The target is an RNA-binding protein from Nitrospirota, possibly a single domain of it: MCDLKAYVRKNGSEREELLLESVNQVRSEGDEVILRNLFGEEVRVRGLVREVSLVKSRLVVEQV

The starting binder is a nanobody, numbered sequentially along its chain: QVQLVESGGGLVRTGGSLRLSCAASGSDSGIGVAKWYRQAPGLQREWIATILNEEVISYASSVEGRFTGSRENEETVYLYLNNLEPEDTAVYYCEVIMRGGDEKYWGQGTQVTVSS

Predicted complex (target, then binder):
Amino acid sequence: MCDLKAYVRKNGSEREELLLESVNQVRSEGDEVILRNLFGEEVRVRGLVREVSLVKSRLVVEQV
Amino acid sequence: QVQLVESGGGLVRTGGSLRLSCAASGSDSGIGVAKWYRQAPGLQREWIATILNEEVISYASSVEGRFTGSRENEETVYLYLNNLEPEDTAVYYCEVIMRGGDEKYWGQGTQVTVSS
């Protein structure tokens, strides 16, 4: 089963924090990225998607 | 060993308020992301809030506007429950991932009971 993990980091930082697992939807609305998982959790982050790796099953949002 | 303890539950009347605490001990790193869930008898667990920091906090629509999450410090996160209704009756659980880690820790829960 693909378990896509969404990490967040601050602009200019190397530190990533795991925010949400089992992500199945990623959208942009204005200056926000909206992440939704299989279990109905929906998290909004002001920022940009900087990395998507299907091989690593991860994505990174850089927070503004 | 990391230990996670929820507290602050209790019996309140409709319209009342409570402050729930989620406290981690046994780690040098502190709480990264904290998530609040609740489970009423006979129902599936329901996600209600995710708290990463002051800028990244999200709520389920069923509680938005009434519940507020905040971080007290590196080891403690709060959930303020306001304008409580009988349907908010549940055991409330905190799930955390420690800073820089990927393991989930889960407490025993704290009971919230809202009477008419």
């Amino acid at each position: 089963m693909c378990d896509l993990k969404a990490y967040v980091r601050k602009n200019g930082s190397e530190r990533e924090e795991l925010l949400l697992e089992s992500v199945n939807q990623v959208r942009s609305e204005g200056d926000e990225v909206i992440l939704r998982n299989l279990f109905g959790e929906e998290v909004r982050v002001r920022g940009l998607v900087r990395e998507v790796s299907l091989v690593k099953s991860r994505l990174v949002v850089e927070q503004v | 060993q990391v230990q996670l303890v929820e507290s602050g539950g209790g019996l309140v009347r409709t319209g009342g308020s409570l402050r729930l605490s989620c406290a981690a001990s046994g780690s040098d790193s502190g709480i990264g992301v904290a998530k609040w869930y609740r489970q009423a008898p006979g129902l599936q667990r329901e996600w209600i809030a995710t708290i990463l920091n002051e800028e990244v906090i999200s709520y389920a629509s069923s509680v938005e506007g009434r519940f507020t999450g905040s971080r007290e410090n590196e080891e403690t996160v709060y959930l303020y429950l306001n304008n409580l209704e009988p349907e908010d009756t549940a055991v409330y659980y905190c799930e955390v991932i420690m800073r820089g880690g990927d393991e989930k820790y889960w407490g025993q829960g704290t009971q919230v009971t809202v009477s008419s």

The site lies mainly on the target's strands, taking in K5 to K10, E17 to E21, G40 to V45 and Q63, along with loop residues R15 and E16. All structures and outcomes here are computed predictions, with nothing measured at the bench. Each candidate makes replacements in the incumbent, the best binder so far, and is compared with it.

What does K35→L do in CDR1, where the lysine lies against target E41 and forms a salt bridge? Predicted affinity decreases sharply, and no reliable pose emerges. Leucine cannot pair with a carboxylate, so the lost charge is the likely cause.

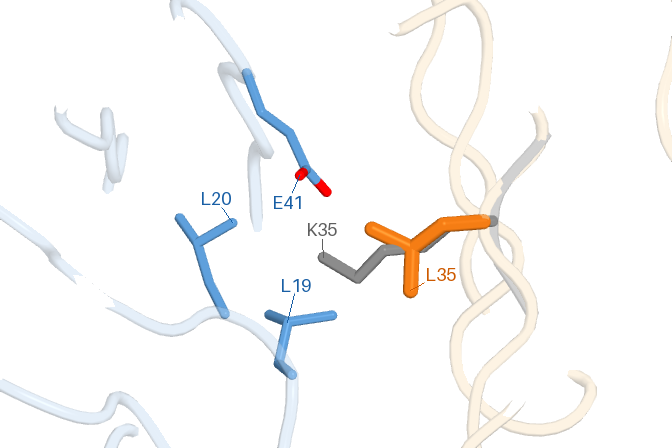
K35→L is overlaid on the earlier pose near target L19, L20 and E41, with the old side chain gray, the new one orange and target residues blue. The close-ups each come from a single predicted structure, whose polar contacts are dashed; the discussion ignores those that don't recur across predictions.

How does N53→M + S58→T fare in CDR2, where N53 grazes target Q63 and S58 touches target V43 and hydrogen-bonds to the R44 backbone? It is a poorer predicted binder. M53 still only grazes Q63, while T58 trades both of serine's contacts for target E42. Threonine's branch may fit badly, though the replacements are not separated.

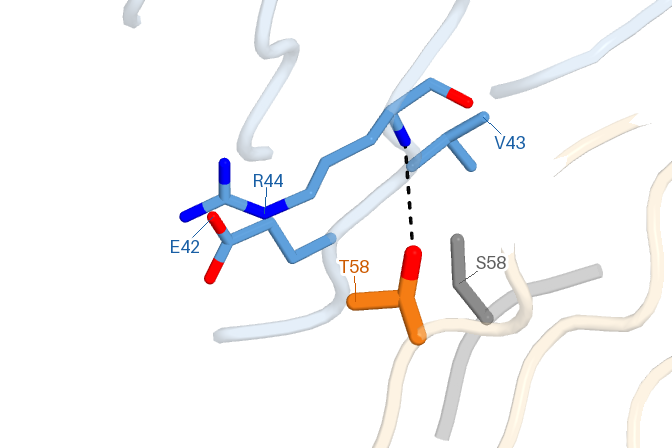
S58→T is shown with target E42, V43 and R44.

R99 in CDR3 rests on target E17 and pairs with its charge. What follows from R99→H? Computed binding is essentially unchanged. Histidine touches target R15 and E17 and hydrogen-bonds to the latter, which may substitute for the salt bridge. The incumbent keeps arginine.

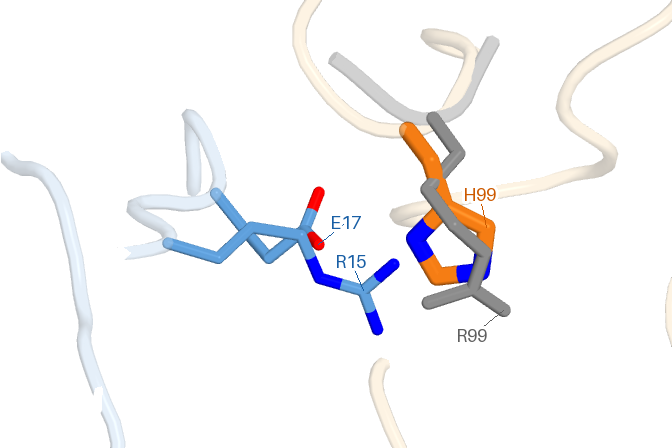
R99→H is shown with target R15 and E17.

What about L52→H, at a CDR2 leucine nestled against target V8, E17 and L19? The predicted effect is strongly negative, and the binder's placement becomes uncertain. A polar ring probably suits this largely hydrophobic patch poorly.

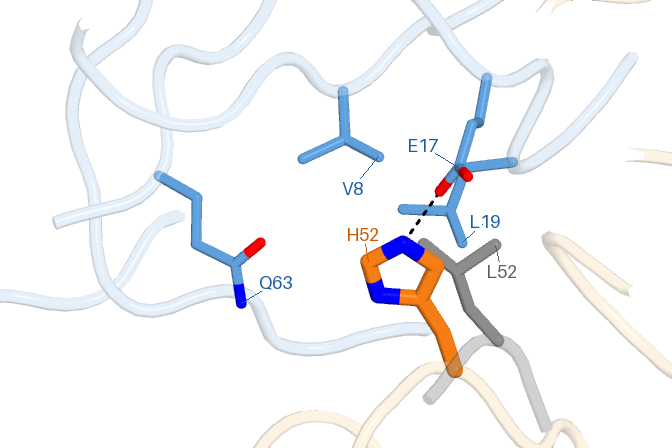
L52→H appears beside target V8, E17, L19 and Q63.

K35 pairs with target E41, while G100 in CDR3 has no lasting contact. What comes of K35→Y + G100→H? Computed binding goes down, with no dependable pose. Tyrosine, like leucine, lacks the charge that E41 seems to need, although H100 may contribute.

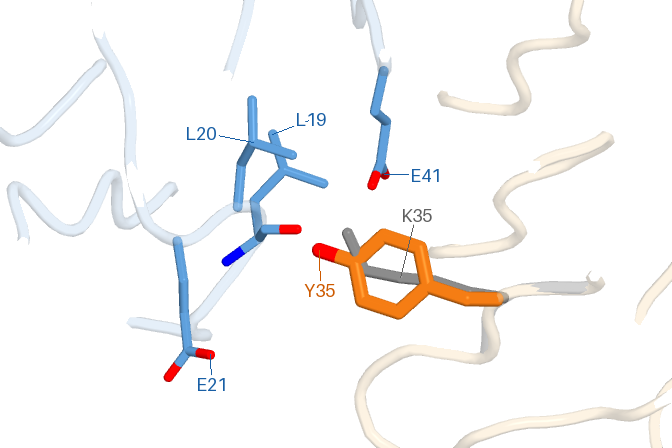
K35→Y is overlaid on the earlier pose near target L19, L20, E21 and E41.

How does S58→N + G100→H compare, changing the serine at target V43 and R44 and the same free glycine? Predicted affinity decreases. N58 keeps serine's contacts, and H100 hydrogen-bonds to target R15 and, through its backbone, to E17. Binder L52 loses target V8 and E17, however, which may outweigh the gains.

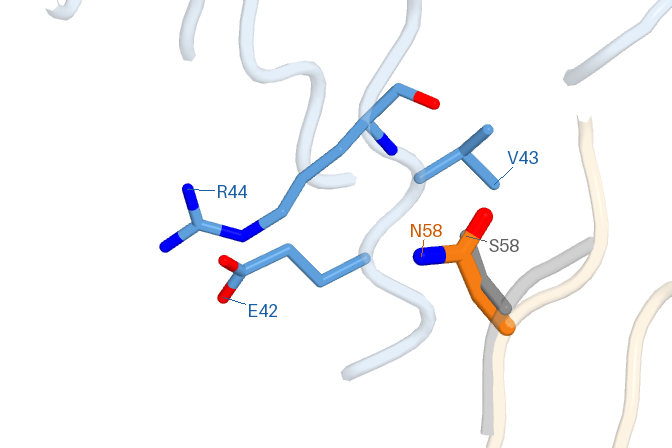
S58→N is shown with target E42, V43 and R44.

G32 in CDR1 just brushes target E17, and I97 in CDR3 leans on target L18. What is the effect of G32→D + I97→V? The candidate is a much poorer predicted binder, without a trustworthy pose. Aspartate could repel E17, or the shorter valine could cover L18 less well.

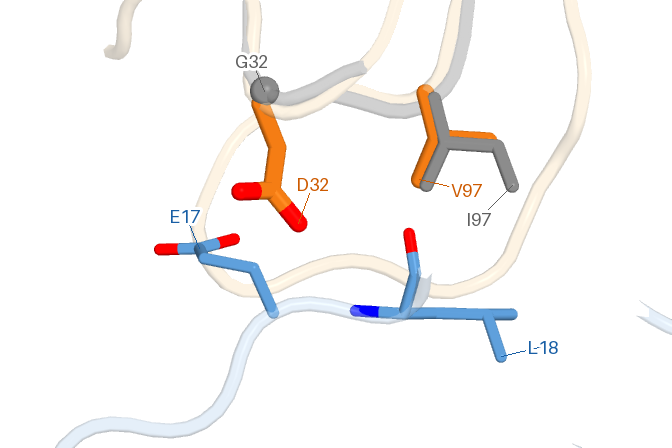
G32→D + I97→V is overlaid on the earlier pose near target E17 and L18.

What happens with T50→G, where the CDR2 threonine hydrogen-bonds to target E41 and touches V43? Computed binding goes down steeply, and the pose is unresolved. Glycine offers neither a hydroxyl nor a methyl, so it presumably forfeits both interactions.

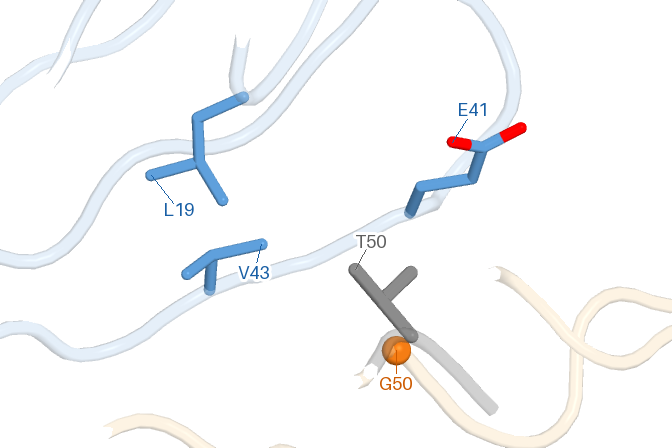
T50→G appears beside target L19, E41 and V43.

And G32→R + S58→A, at the glycine near target E17 and the serine bonded to the target's R44 backbone? The predicted effect is heavily negative, leaving no credible pose. Alanine lacks the bonding hydroxyl, and position 32 may have little room for a side chain, but either could be responsible.

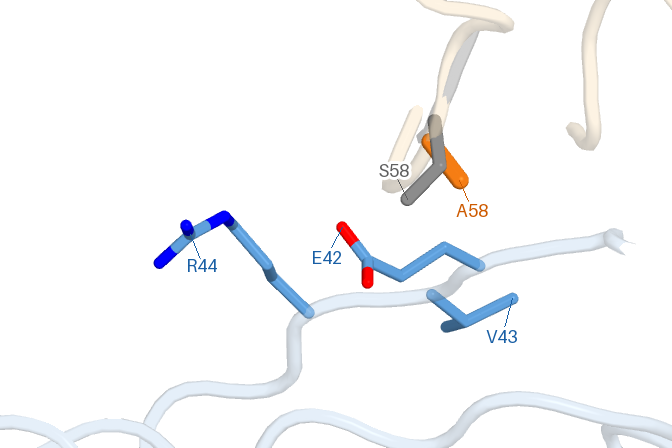
S58→A is shown with target E42, V43 and R44.

K104 in CDR3 forms a salt bridge with target E21. Does K104→R matter? Predicted affinity stays about level. Arginine makes the same bridge, suggesting that either cation serves, and the incumbent retains lysine.

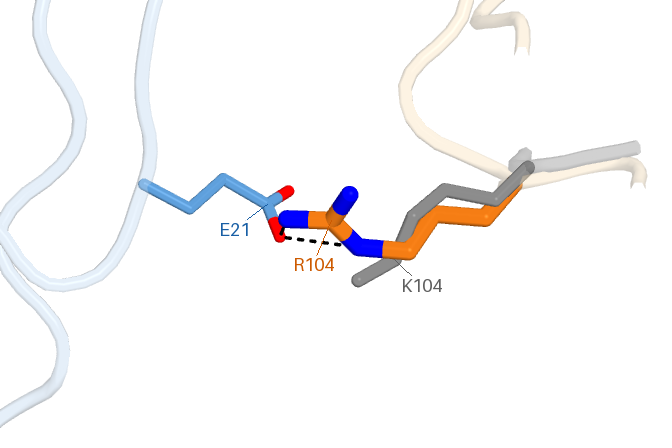
K104→R is shown with target E21.

What does S58→N do alone, at the serine against target V43 and R44? It gives a poorer predicted binder. Asparagine preserves the local contacts, but binder L52, E55 and V56 lose target V8, K10 and L19, respectively. The larger side chain may nudge CDR2 out of position.

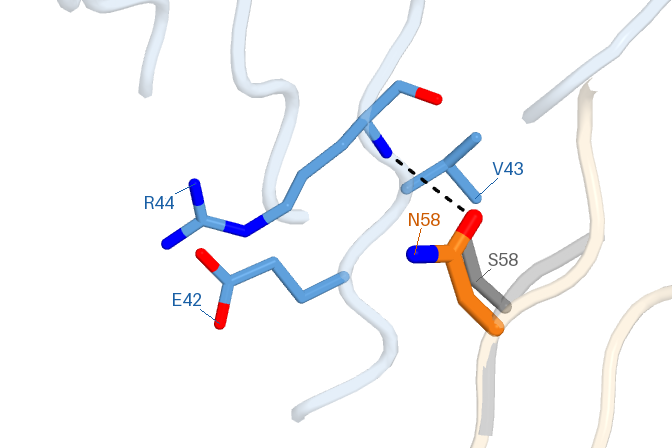
S58→N on its own appears beside target E42, V43 and R44.

How does S58→Y behave at that same contact with the target's R44 backbone? Predicted affinity decreases greatly, and no convincing pose is found. Tyrosine has a hydroxyl, but its ring is probably too bulky so close to the target strand.

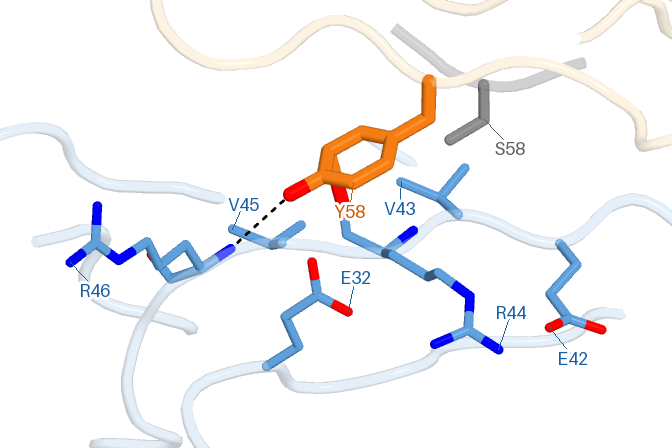
S58→Y is shown with target E32 and E42 through R46.

V56 in CDR2 touches target L19 and V45, and D102 in CDR3 grazes target L18. What results from V56→T + D102→E? Computed binding goes up, and this candidate becomes the incumbent. T56 keeps target V45 and hydrogen-bonds to Q63. E102 forms a salt bridge with target K5, hydrogen-bonds to Y7 and lies against Y7 and L18. Binder N53 also bonds to target Q63, while binder E55 lets go of it. Threonine's hydroxyl and glutamate's longer reach are both plausible contributors.

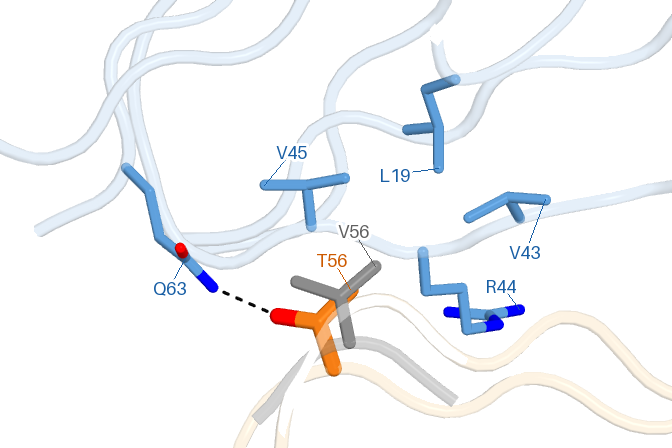
V56→T is shown with target L19, V43, R44, V45 and Q63.

E55 in CDR2 pairs with target K10, and E102 with target K5. Where does E55→H + E102→Y lead? The predicted effect is severely negative, with the pose in doubt. Removing both acidic partners of these lysines is a likely explanation.

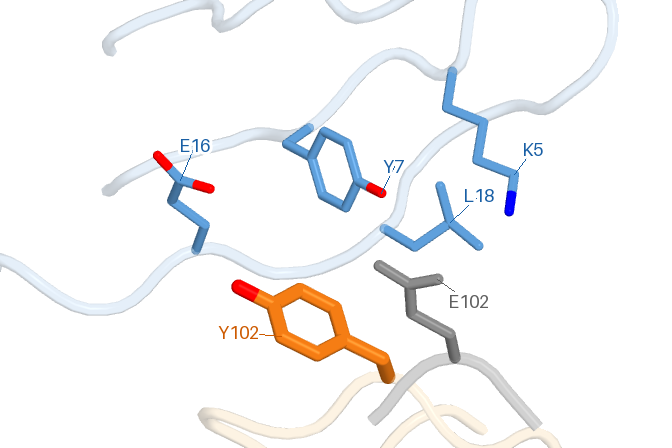
E102→Y appears beside target K5, Y7, E16 and L18.

What of N53→D, where the asparagine now hydrogen-bonds to target Q63? This is a better predicted binder and takes over as incumbent. Aspartate keeps that bond and adds a salt bridge with target K10. Since the shape hardly changes, the new charge probably explains the gain.

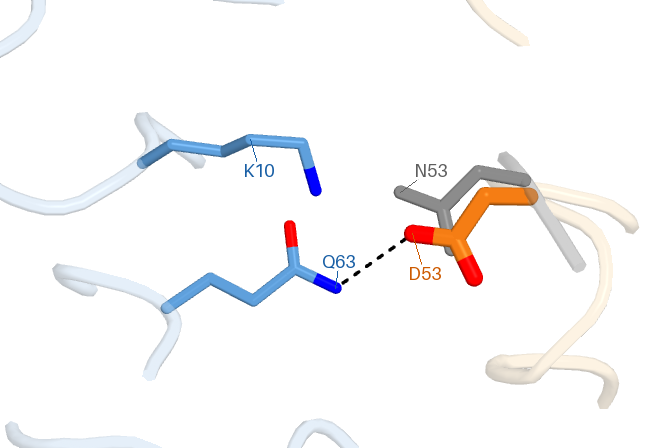
N53→D is shown with target K10 and Q63.

How does S58→R + E102→D turn out, altering the serine at target V43 and R44 and the glutamate at target K5, Y7 and L18? Computed binding goes far down, and the pose cannot be trusted. Arginine may crowd the strand, while aspartate may fall short of K5.

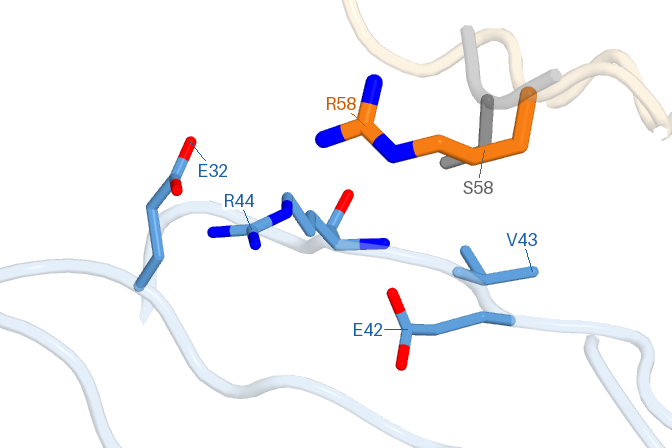
S58→R is shown with target E32, E42, V43 and R44.

In the incumbent, G100 makes a backbone hydrogen bond to target E17, and E102 engages target K5, Y7 and L18. What does G100→A + E102→Y bring? Predicted affinity decreases markedly. A100 has no lasting contact. Y102 spreads over target Y7, E16, E17 and L18 and bonds to the E16 backbone, but lacks the K5 bridge and Y7 hydrogen bond. Broader packing apparently cannot repay the polar contacts lost at the two positions.

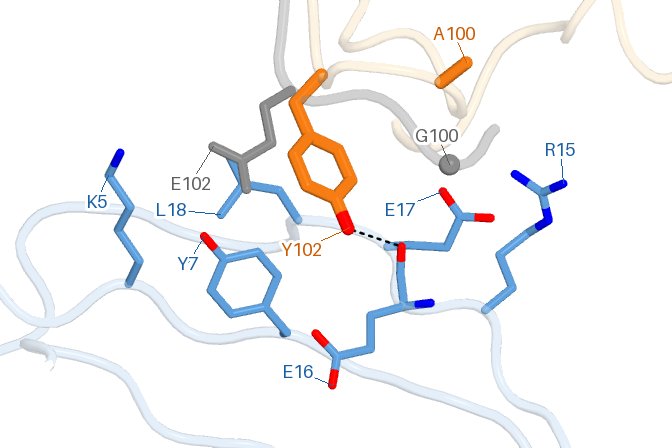
G100→A + E102→Y is shown with target K5, Y7 and R15 through L18.

I97 rests on target L18, which G101 in CDR3 only skims. What is the result of I97→R + G101→A? The predicted effect is positive, making this the incumbent. R97 still lies along target L18 and adds a salt bridge with E21, while A101 has no persistent contact. Binder W47 and T50 gain hydrogen bonds to target E41 as binder Y37 loses one. Arginine's long stem and charged tip seem well matched here, though alanine could help by shaping the loop.

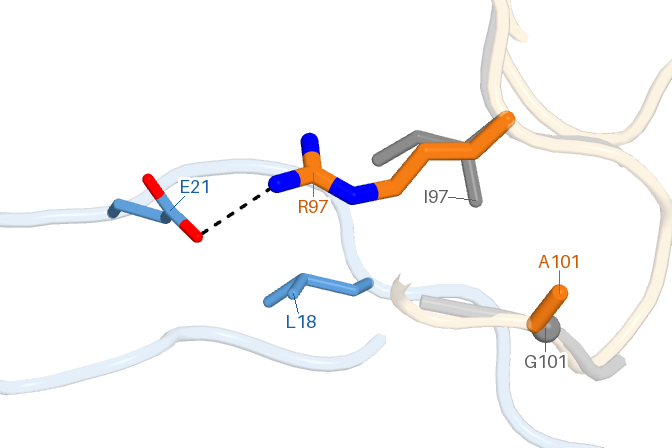
I97→R + G101→A is shown with target L18 and E21.

The best design overall carries N53→D + V56→T + I97→R + G101→A + D102→E, and is a far better predicted binder than the start, with a confidently modelled interface: QVQLVESGGGLVRTGGSLRLSCAASGSDSGIGVAKWYRQAPGLQREWIATILDEETISYASSVEGRFTGSRENEETVYLYLNNLEPEDTAVYYCEVRMRGAEEKYWGQGTQVTVSS

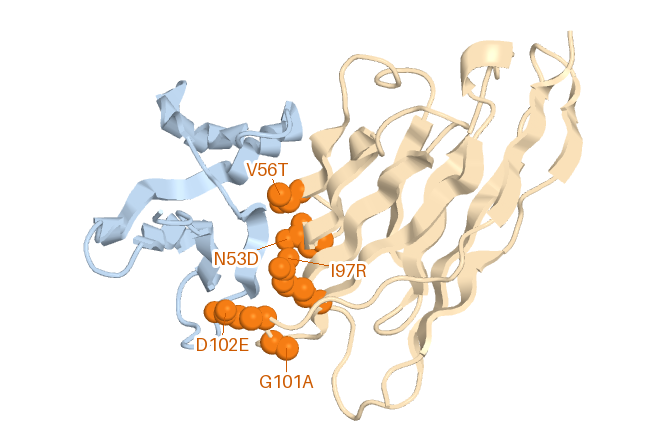
The whole final complex shows the target in pale blue, the binder in pale orange and the changed side chains as orange spheres.

For this target, the predictions favor complementary charges around a hydrophobic center. Target E41 is served by binder K35, with hydrogen bonds from W47 and T50. Target E21 takes positive side chains at binder positions 97 and 104, with lysine or arginine acceptable at 104. The target's K10 and K5 suit binder D53 and the longer E102, respectively.

Binder V33 and L52 cover target L19 and V8, and T56 combines contact with target V45 and a bond to Q63. Binder position 58 favors a small serine bonded to the target backbone, position 99 accepts arginine or histidine, and G100 supplies a backbone bond to target E17.

The predictions argue against removing the charge at binder position 35, stripping the side chain from 50, putting histidine at 52 or enlarging 58. Replacing G32, E55, G100 or E102 also looks risky, although that evidence comes only from paired replacements.